Researcher: The target is small ribosomal subunit protein bS6 from Enterobacterales: MRHYEIIFMVHTDQSEQVSKIIEHYTTIIKKNSGYVHRLEDWGRRQLAYPIKKLHKAHYVLMNIETSTKILEEIIQDLKLNSAILRNMILKIKSAVTEPSPMFKVKEEKNIDNGN

The starting nanobody, numbered sequentially, is: EVQLVESGGGLVQPGGSLRLSCAASGFTSSIYEEGWFRQAPGQEREFVAMILVMFGVINYSDSARGRFTISRDNAKNTVYLQMNSLKPEDTGVYFCAARTYNSGGSGEIKYYWGQGTQVTVSS

Modeller: All structures and effects on binding here are computed rather than measured.

Researcher: What are valine in place of the binder's Leu52, aspartate in place of Tyr101 and tryptophan in place of Gly107 likely to do to binding?

Modeller: Likely very little. In CDR2, Val52 keeps the contact with target Trp42 and adds Met102. In CDR3, Trp107 rests against target Lys91, but Asp101 gives up the tyrosine's contact with target Leu90. Gains and losses may cancel, and the starting design remains the incumbent.

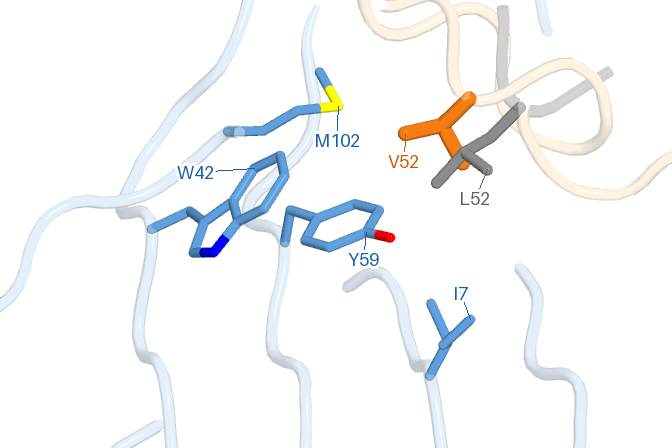
Valine replaces binder Leu52 near target Trp42 and Met102, with the old side chain gray, the new one orange and target residues blue. Here and below, any dashes link polar atoms that lie close in one sampled model; the discussion ignores those that don't recur across predictions.

Researcher: Should methionine in place of the binder's Glu34 go into affinity maturation?

Modeller: No; it is predicted to undermine binding, and the variant has no reliable placement. Glu34, in CDR1, makes no consistent target contact, so the contacts don't explain this loss.

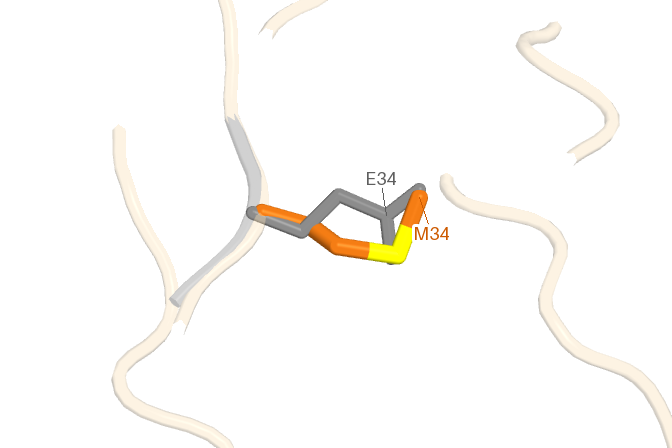
Methionine replaces binder Glu34, overlaid on the earlier pose, with no target residue close enough to draw.

Researcher: Should the binder avoid combining valine in place of Ile51, glutamine in place of Gly56 and histidine in place of Glu108?

Modeller: Yes, predicted binding drops and the pose becomes uncertain. In the incumbent, Ile51 only grazes target Tyr49, Gly56 shares a backbone hydrogen bond with target Ala48, and Glu108 forms a salt bridge with target Lys93. Glutamine might crowd that backbone pairing, while histidine lacks the bridge's negative charge.

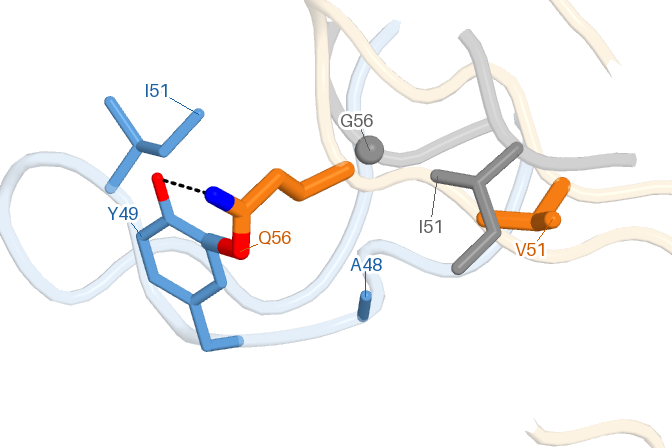
Glutamine replaces binder Gly56 and valine replaces binder Ile51, beside target Ala48 and Tyr49.

Researcher: True or false: a variant with tryptophan in place of Val53, leucine in place of Asn59 and glutamine in place of Gly107 binds about as well as the incumbent?

Modeller: False; it is predicted to bind worse, with no dependable pose. The incumbent's Val53 backbone hydrogen-bonds to target Tyr49, and its Asn59 touches target Met102. Bulky tryptophan could disturb CDR2, though no swap is isolated.

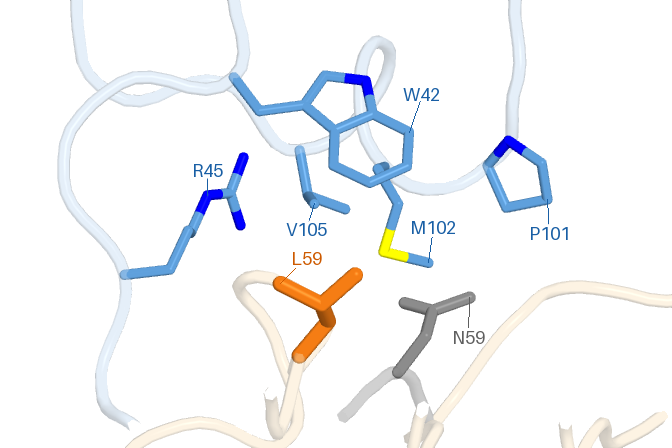
Leucine replaces binder Asn59 near target Trp42, Arg45 and Met102.

Researcher: What are alanine in place of the binder's Val53 and tryptophan in place of Asn59 likely to do?

Modeller: Likely diminish binding. The new contacts are unresolved, but alanine may support the loop less well, or tryptophan may be too large beside target Met102.

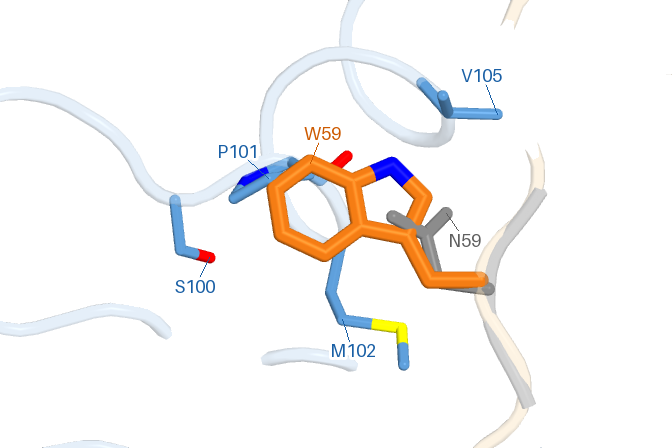
Tryptophan replaces binder Asn59, overlaid on the earlier pose near target Pro101 and Met102.

Researcher: Does phenylalanine in place of the binder's Gly107 belong in affinity maturation?

Modeller: It's optional; predicted binding is about the same. Glycine only brushes target Lys91 and Ile92, whereas the ring lies against target Glu5, Leu90 and Ile92. However, binder Glu108 loses its salt bridge to target Lys93, perhaps offsetting that gain. The incumbent stays.

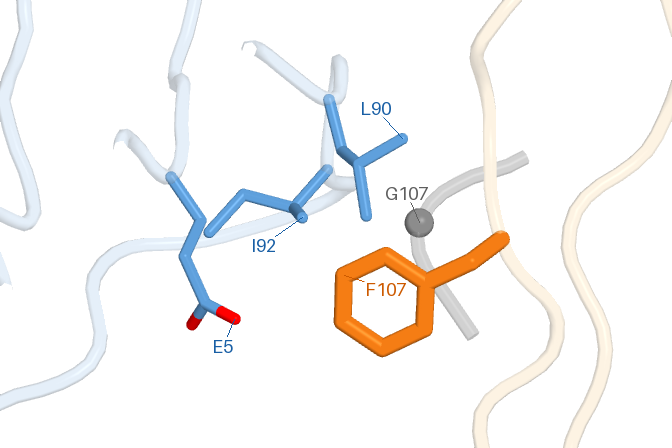
Phenylalanine replaces binder Gly107 near target Glu5, Leu90 and Ile92, with the old binder overlaid on the new pose.

Researcher: Should a CDR2 with isoleucine in place of Met54, leucine in place of Val57 and aspartate in place of Asn59 be avoided?

Modeller: Yes, modelled binding falls, and no clear pose emerges. The original residues cover target Met88, Tyr59 and Met102. The reshaped side chains may fit poorly, and burying aspartate's charge against methionine could be costly.

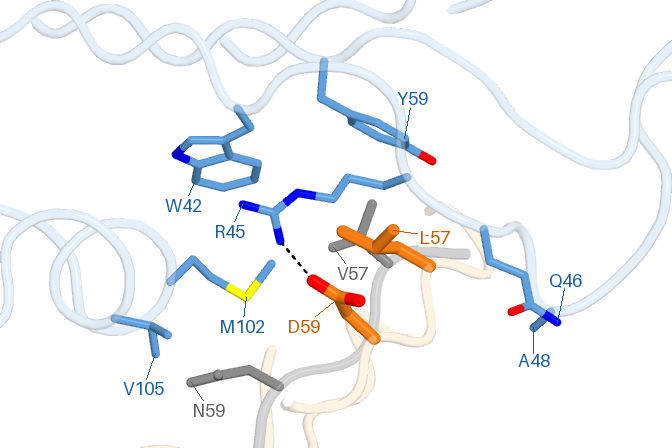
Leucine replaces binder Val57 and aspartate replaces Asn59, near target Arg45, Tyr59 and Met102.

Researcher: Claim: a variant with glutamate in place of Met54, isoleucine in place of Val57 and aspartate in place of Asn59 matches the incumbent. True or false?

Modeller: False; it is expected to bind worse, and its placement is uncertain. Two acids replace neutral residues that touch target Met88 and Met102, plausibly a poor match for nonpolar surfaces. Asp59 is shared with the previous trial but never appears alone.

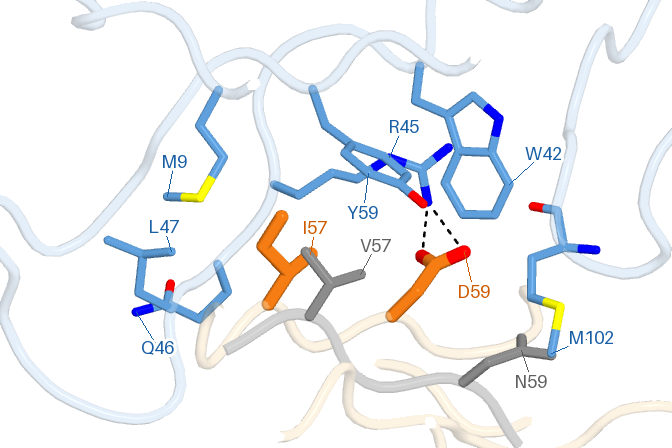
Isoleucine replaces binder Val57 and aspartate replaces Asn59, near target Trp42, Tyr59 and Met102.

Researcher: What is tyrosine in place of each of the binder's Leu52, Phe55 and Ile58 likely to do?

Modeller: Likely weaken binding, leaving no trustworthy pose. Binder Leu52 touches target Trp42, and binder Ile58 touches target Ala48. Binder Phe55 nestles among target Ile7, Met9, Tyr59, Arg86, Asn87 and Met88. That largely nonpolar pocket may not accept a hydroxyl, or the other rings may crowd the interface.

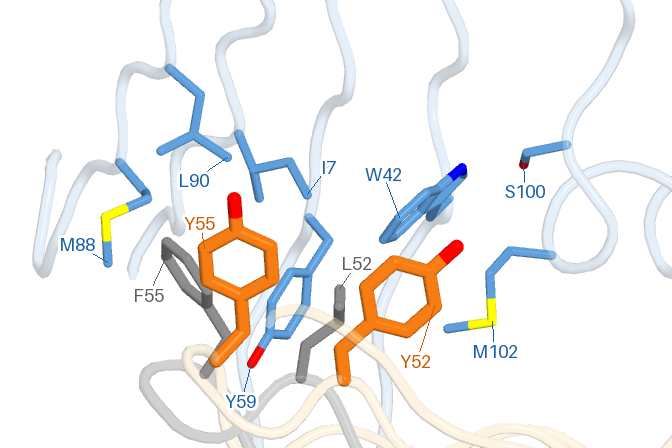
Tyrosines replace binder Phe55 and Leu52 near target Ile7, Trp42, Tyr59 and Met88.

Researcher: Should leucine in place of the binder's Met54 go into affinity maturation?

Modeller: It's optional; computed binding seems unaffected. Leucine, similarly sized and nonpolar, preserves the backbone hydrogen bond to target Arg86 and the contact with Met88. Binder Tyr101 now also reaches that methionine, but the incumbent stays.

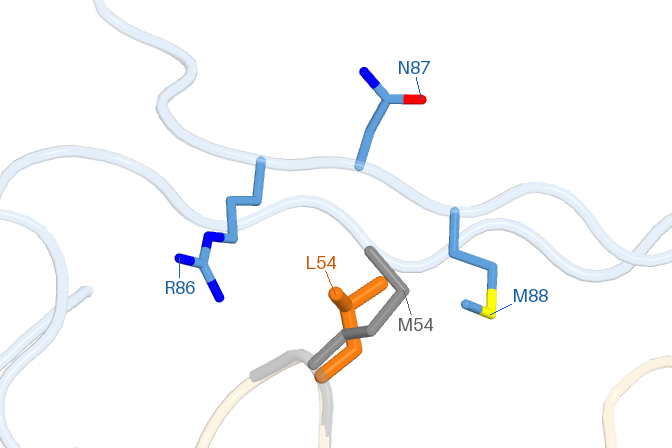
Leucine replaces binder Met54 beside target Arg86, Asn87 and Met88.

Researcher: Should the binder avoid phenylalanine in place of Leu52 together with glycine in place of Glu108?

Modeller: Yes, predicted binding declines, with no settled pose. Glycine cannot form the salt bridge to target Lys93, and a rigid ring may fit against target Trp42 less easily than leucine.

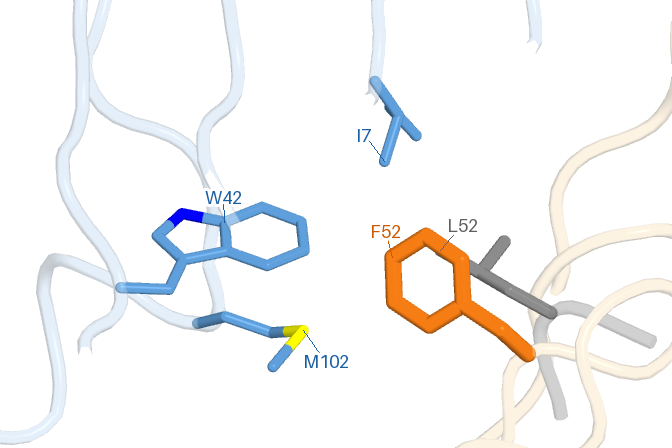
Phenylalanine replaces binder Leu52 near target Ile7, Trp42 and Met102.

Researcher: True or false: a variant with leucine in place of Tyr32 and alanine in place of Gly56 binds much like the incumbent?

Modeller: False; it is predicted to bind far better and becomes the incumbent. In CDR1, Leu32 keeps the tyrosine's contacts with target Met88 and Leu90, while losing Ile7 and a hydrogen bond to Glu5. Binder Ala56 retains the backbone pairing with target Ala48 and adds contact with Tyr49, where a methyl group may fill a small gap.

The pose shifts: binder Ile58 pairs backbones with target Gln46, binder Val57 meets target Arg45, and framework Phe47 reaches target Met102, although binder Ile109 leaves target Leu90. Neither swap can take sole credit.

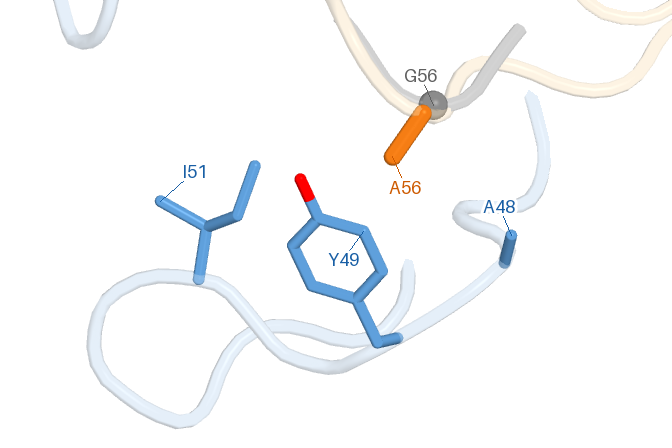
Alanine replaces binder Gly56 beside target Ala48, Tyr49 and Ile51.

Researcher: On this incumbent, what are histidine in place of Leu52, alanine in place of Val57 and valine in place of Ile58 likely to do?

Modeller: Likely enhance binding, so all three carry forward. Binder position 52 moves from target Trp42 and Tyr59 to Ile7 and Met88, and position 57 from target Arg45 to Tyr59. Binder Val58 still touches target Ala48, but its backbone bonds to Arg45 instead of Gln46. The binder resettles with its Phe47 and Met50 against target Pro101, so the gain may reflect overall fit.

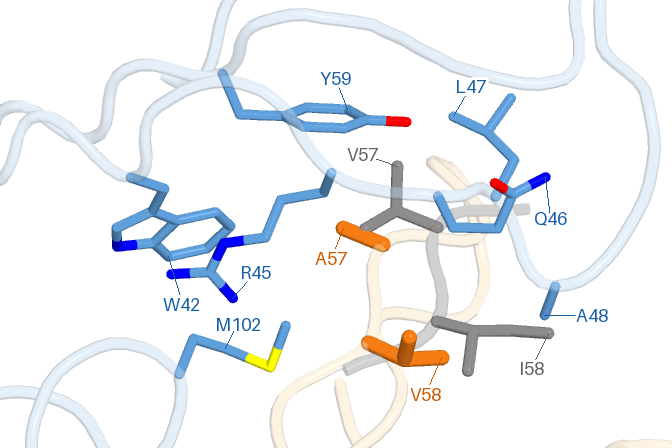
Valine replaces binder Ile58 and alanine replaces Val57, near target Arg45, Gln46, Ala48 and Tyr59.

Researcher: Should leucine in place of the binder's Phe55 and threonine in place of Ser106 enter affinity maturation?

Modeller: No; they are predicted to undermine binding severely. Leucine stays in the pocket but loses target Arg86, Asn87 and the backbone hydrogen bond to Tyr59. In CDR3, Thr106 loses serine's backbone pairing with target Lys93. The pose also moves, breaking binder Val53's bond to target Tyr49. An underfilled pocket, a loosened CDR3 or both could be responsible.

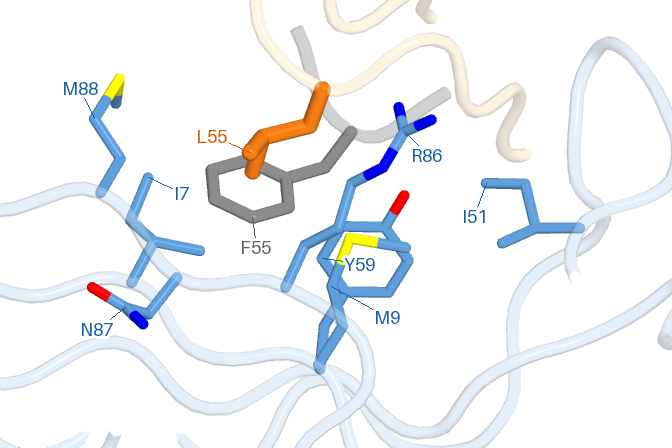
Leucine replaces binder Phe55 among target Ile7, Met9, Tyr59, Arg86 and Met88.

Researcher: Should valine in place of the binder's Ala57 be avoided?

Modeller: No, it boosts predicted binding and gives a new incumbent. Alanine touches only target Tyr59, while valine also reaches Trp42 and Arg45, suggesting that its branches fill spare room. As the pose adjusts, framework Phe37 and Phe47 meet target Met102. This lone swap suggests that the earlier triple gained despite its alanine.

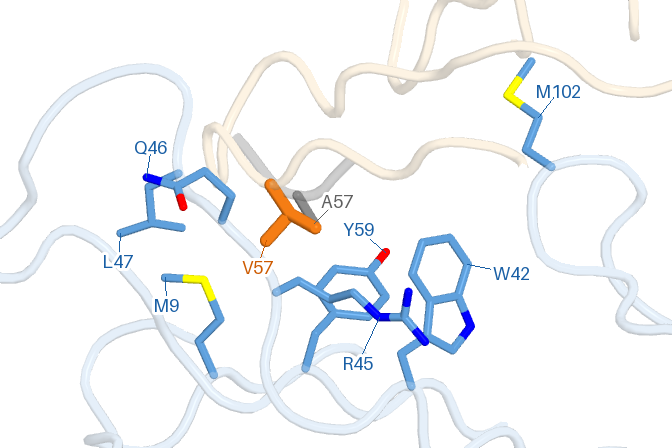
Valine replaces binder Ala57 near target Trp42, Arg45 and Tyr59.

Researcher: Claim: a variant with tyrosine in place of Leu32 and proline in place of Phe55 equals the incumbent. True or false?

Modeller: False; modelled binding is far worse, with no credible pose. Proline probably cannot fill phenylalanine's pocket and may distort CDR2. The trial also replaces the leucine lying against target Met88 and Leu90, so the two effects can't be separated.

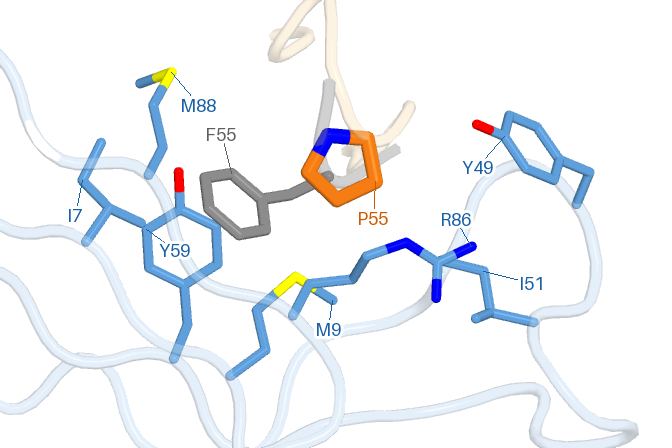
Proline replaces binder Phe55 near target Ile7, Met9, Tyr59 and Met88.

Researcher: What are tyrosine in place of the binder's Glu33, leucine in place of Phe55 and isoleucine in place of Val58 likely to do?

Modeller: Likely diminish binding greatly. In CDR1, Tyr33 reaches target Pro101, whereas glutamate hardly meets the target. But binder Leu55 loses target Met9, Arg86 and Asn87, and binder Ile58 loses the backbone pairing with target Gln46. Framework Phe37 and Phe47 also leave target Met102. Again, leucine may be too small for the pocket.

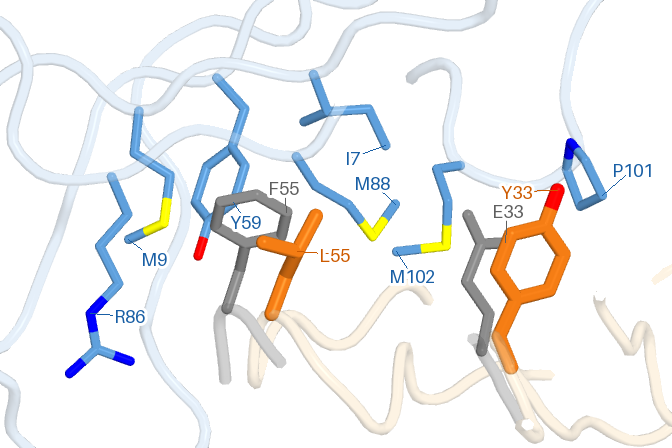
Leucine replaces binder Phe55 and tyrosine replaces Glu33, near target Ile7, Tyr59, Met88 and Pro101.

Researcher: Should arginine in place of the binder's His52 go into affinity maturation?

Modeller: No; predicted binding falls sharply. Arginine keeps the contact with target Tyr59 and even adds a hydrogen bond to it, while binder Tyr111 loses target Pro101. Those changes hardly explain so large a drop, though a long, charged side chain may be costly in these mostly nonpolar surroundings.

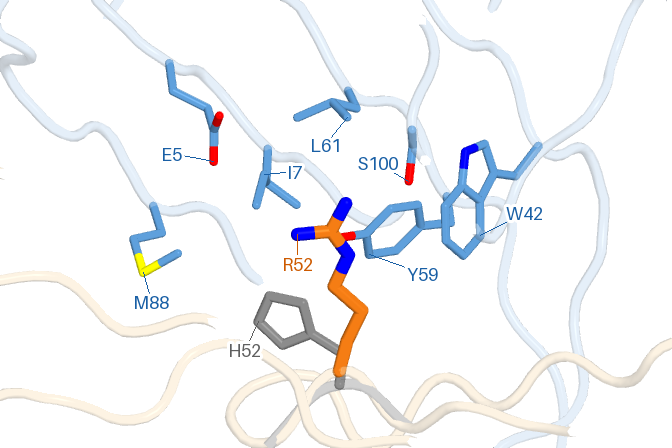
Arginine replaces binder His52 near target Ile7, Trp42, Tyr59 and Met88.

Researcher: Which design ranks best overall?

Modeller: The one carrying Leu32, His52, Ala56 and Val58, with position 57 back at its original valine. It is predicted to bind far better than the start: EVQLVESGGGLVQPGGSLRLSCAASGFTSSILEEGWFRQAPGQEREFVAMIHVMFAVVNYSDSARGRFTISRDNAKNTVYLQMNSLKPEDTGVYFCAARTYNSGGSGEIKYYWGQGTQVTVSS

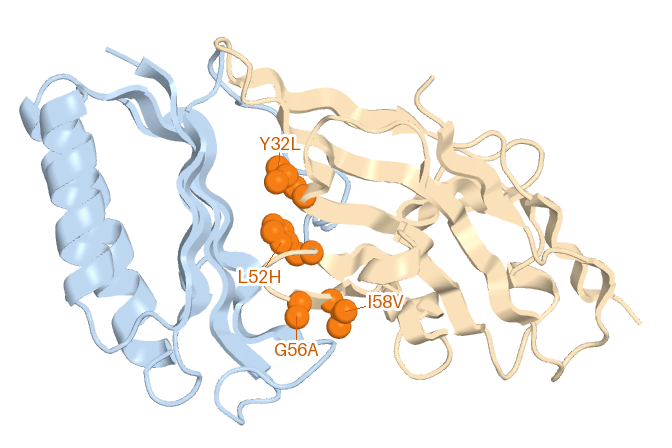
The final complex shows the target in pale blue and the binder in pale orange, with side chains that differ from the start as orange spheres.

Researcher: What does this target want from a binder?

Modeller: The predictions favor an interface centered on CDR2, with Phe55 filling the pocket around target Ile7, Met9, Tyr59 and Met88. Compact nonpolar binder residues follow it: Ala56 and Val58 pair backbones with target Ala48 and Gln46, while valine at 57 outperforms alanine against target Trp42, Arg45 and Tyr59. Binder position 54 accepts methionine or leucine, at least in the starting design. Binder Leu32, against target Met88 and Leu90, and binder His52, against target Tyr59, each arrive within a favorable combination.

Around this core, framework Phe37 and Phe47 cover target Met102. In CDR3, Arg99 forms a salt bridge with target Glu5, and the backbones of binder Ser106 and Gly107 pair with target Lys93.

The predictions argue most directly against arginine at binder position 52 and methionine at 34. Every variant replacing Phe55 or Asn59 also fares worse, though always alongside other swaps. Overall, they favor snug nonpolar packing and preserved backbone hydrogen bonds over extra bulk or charge in CDR2.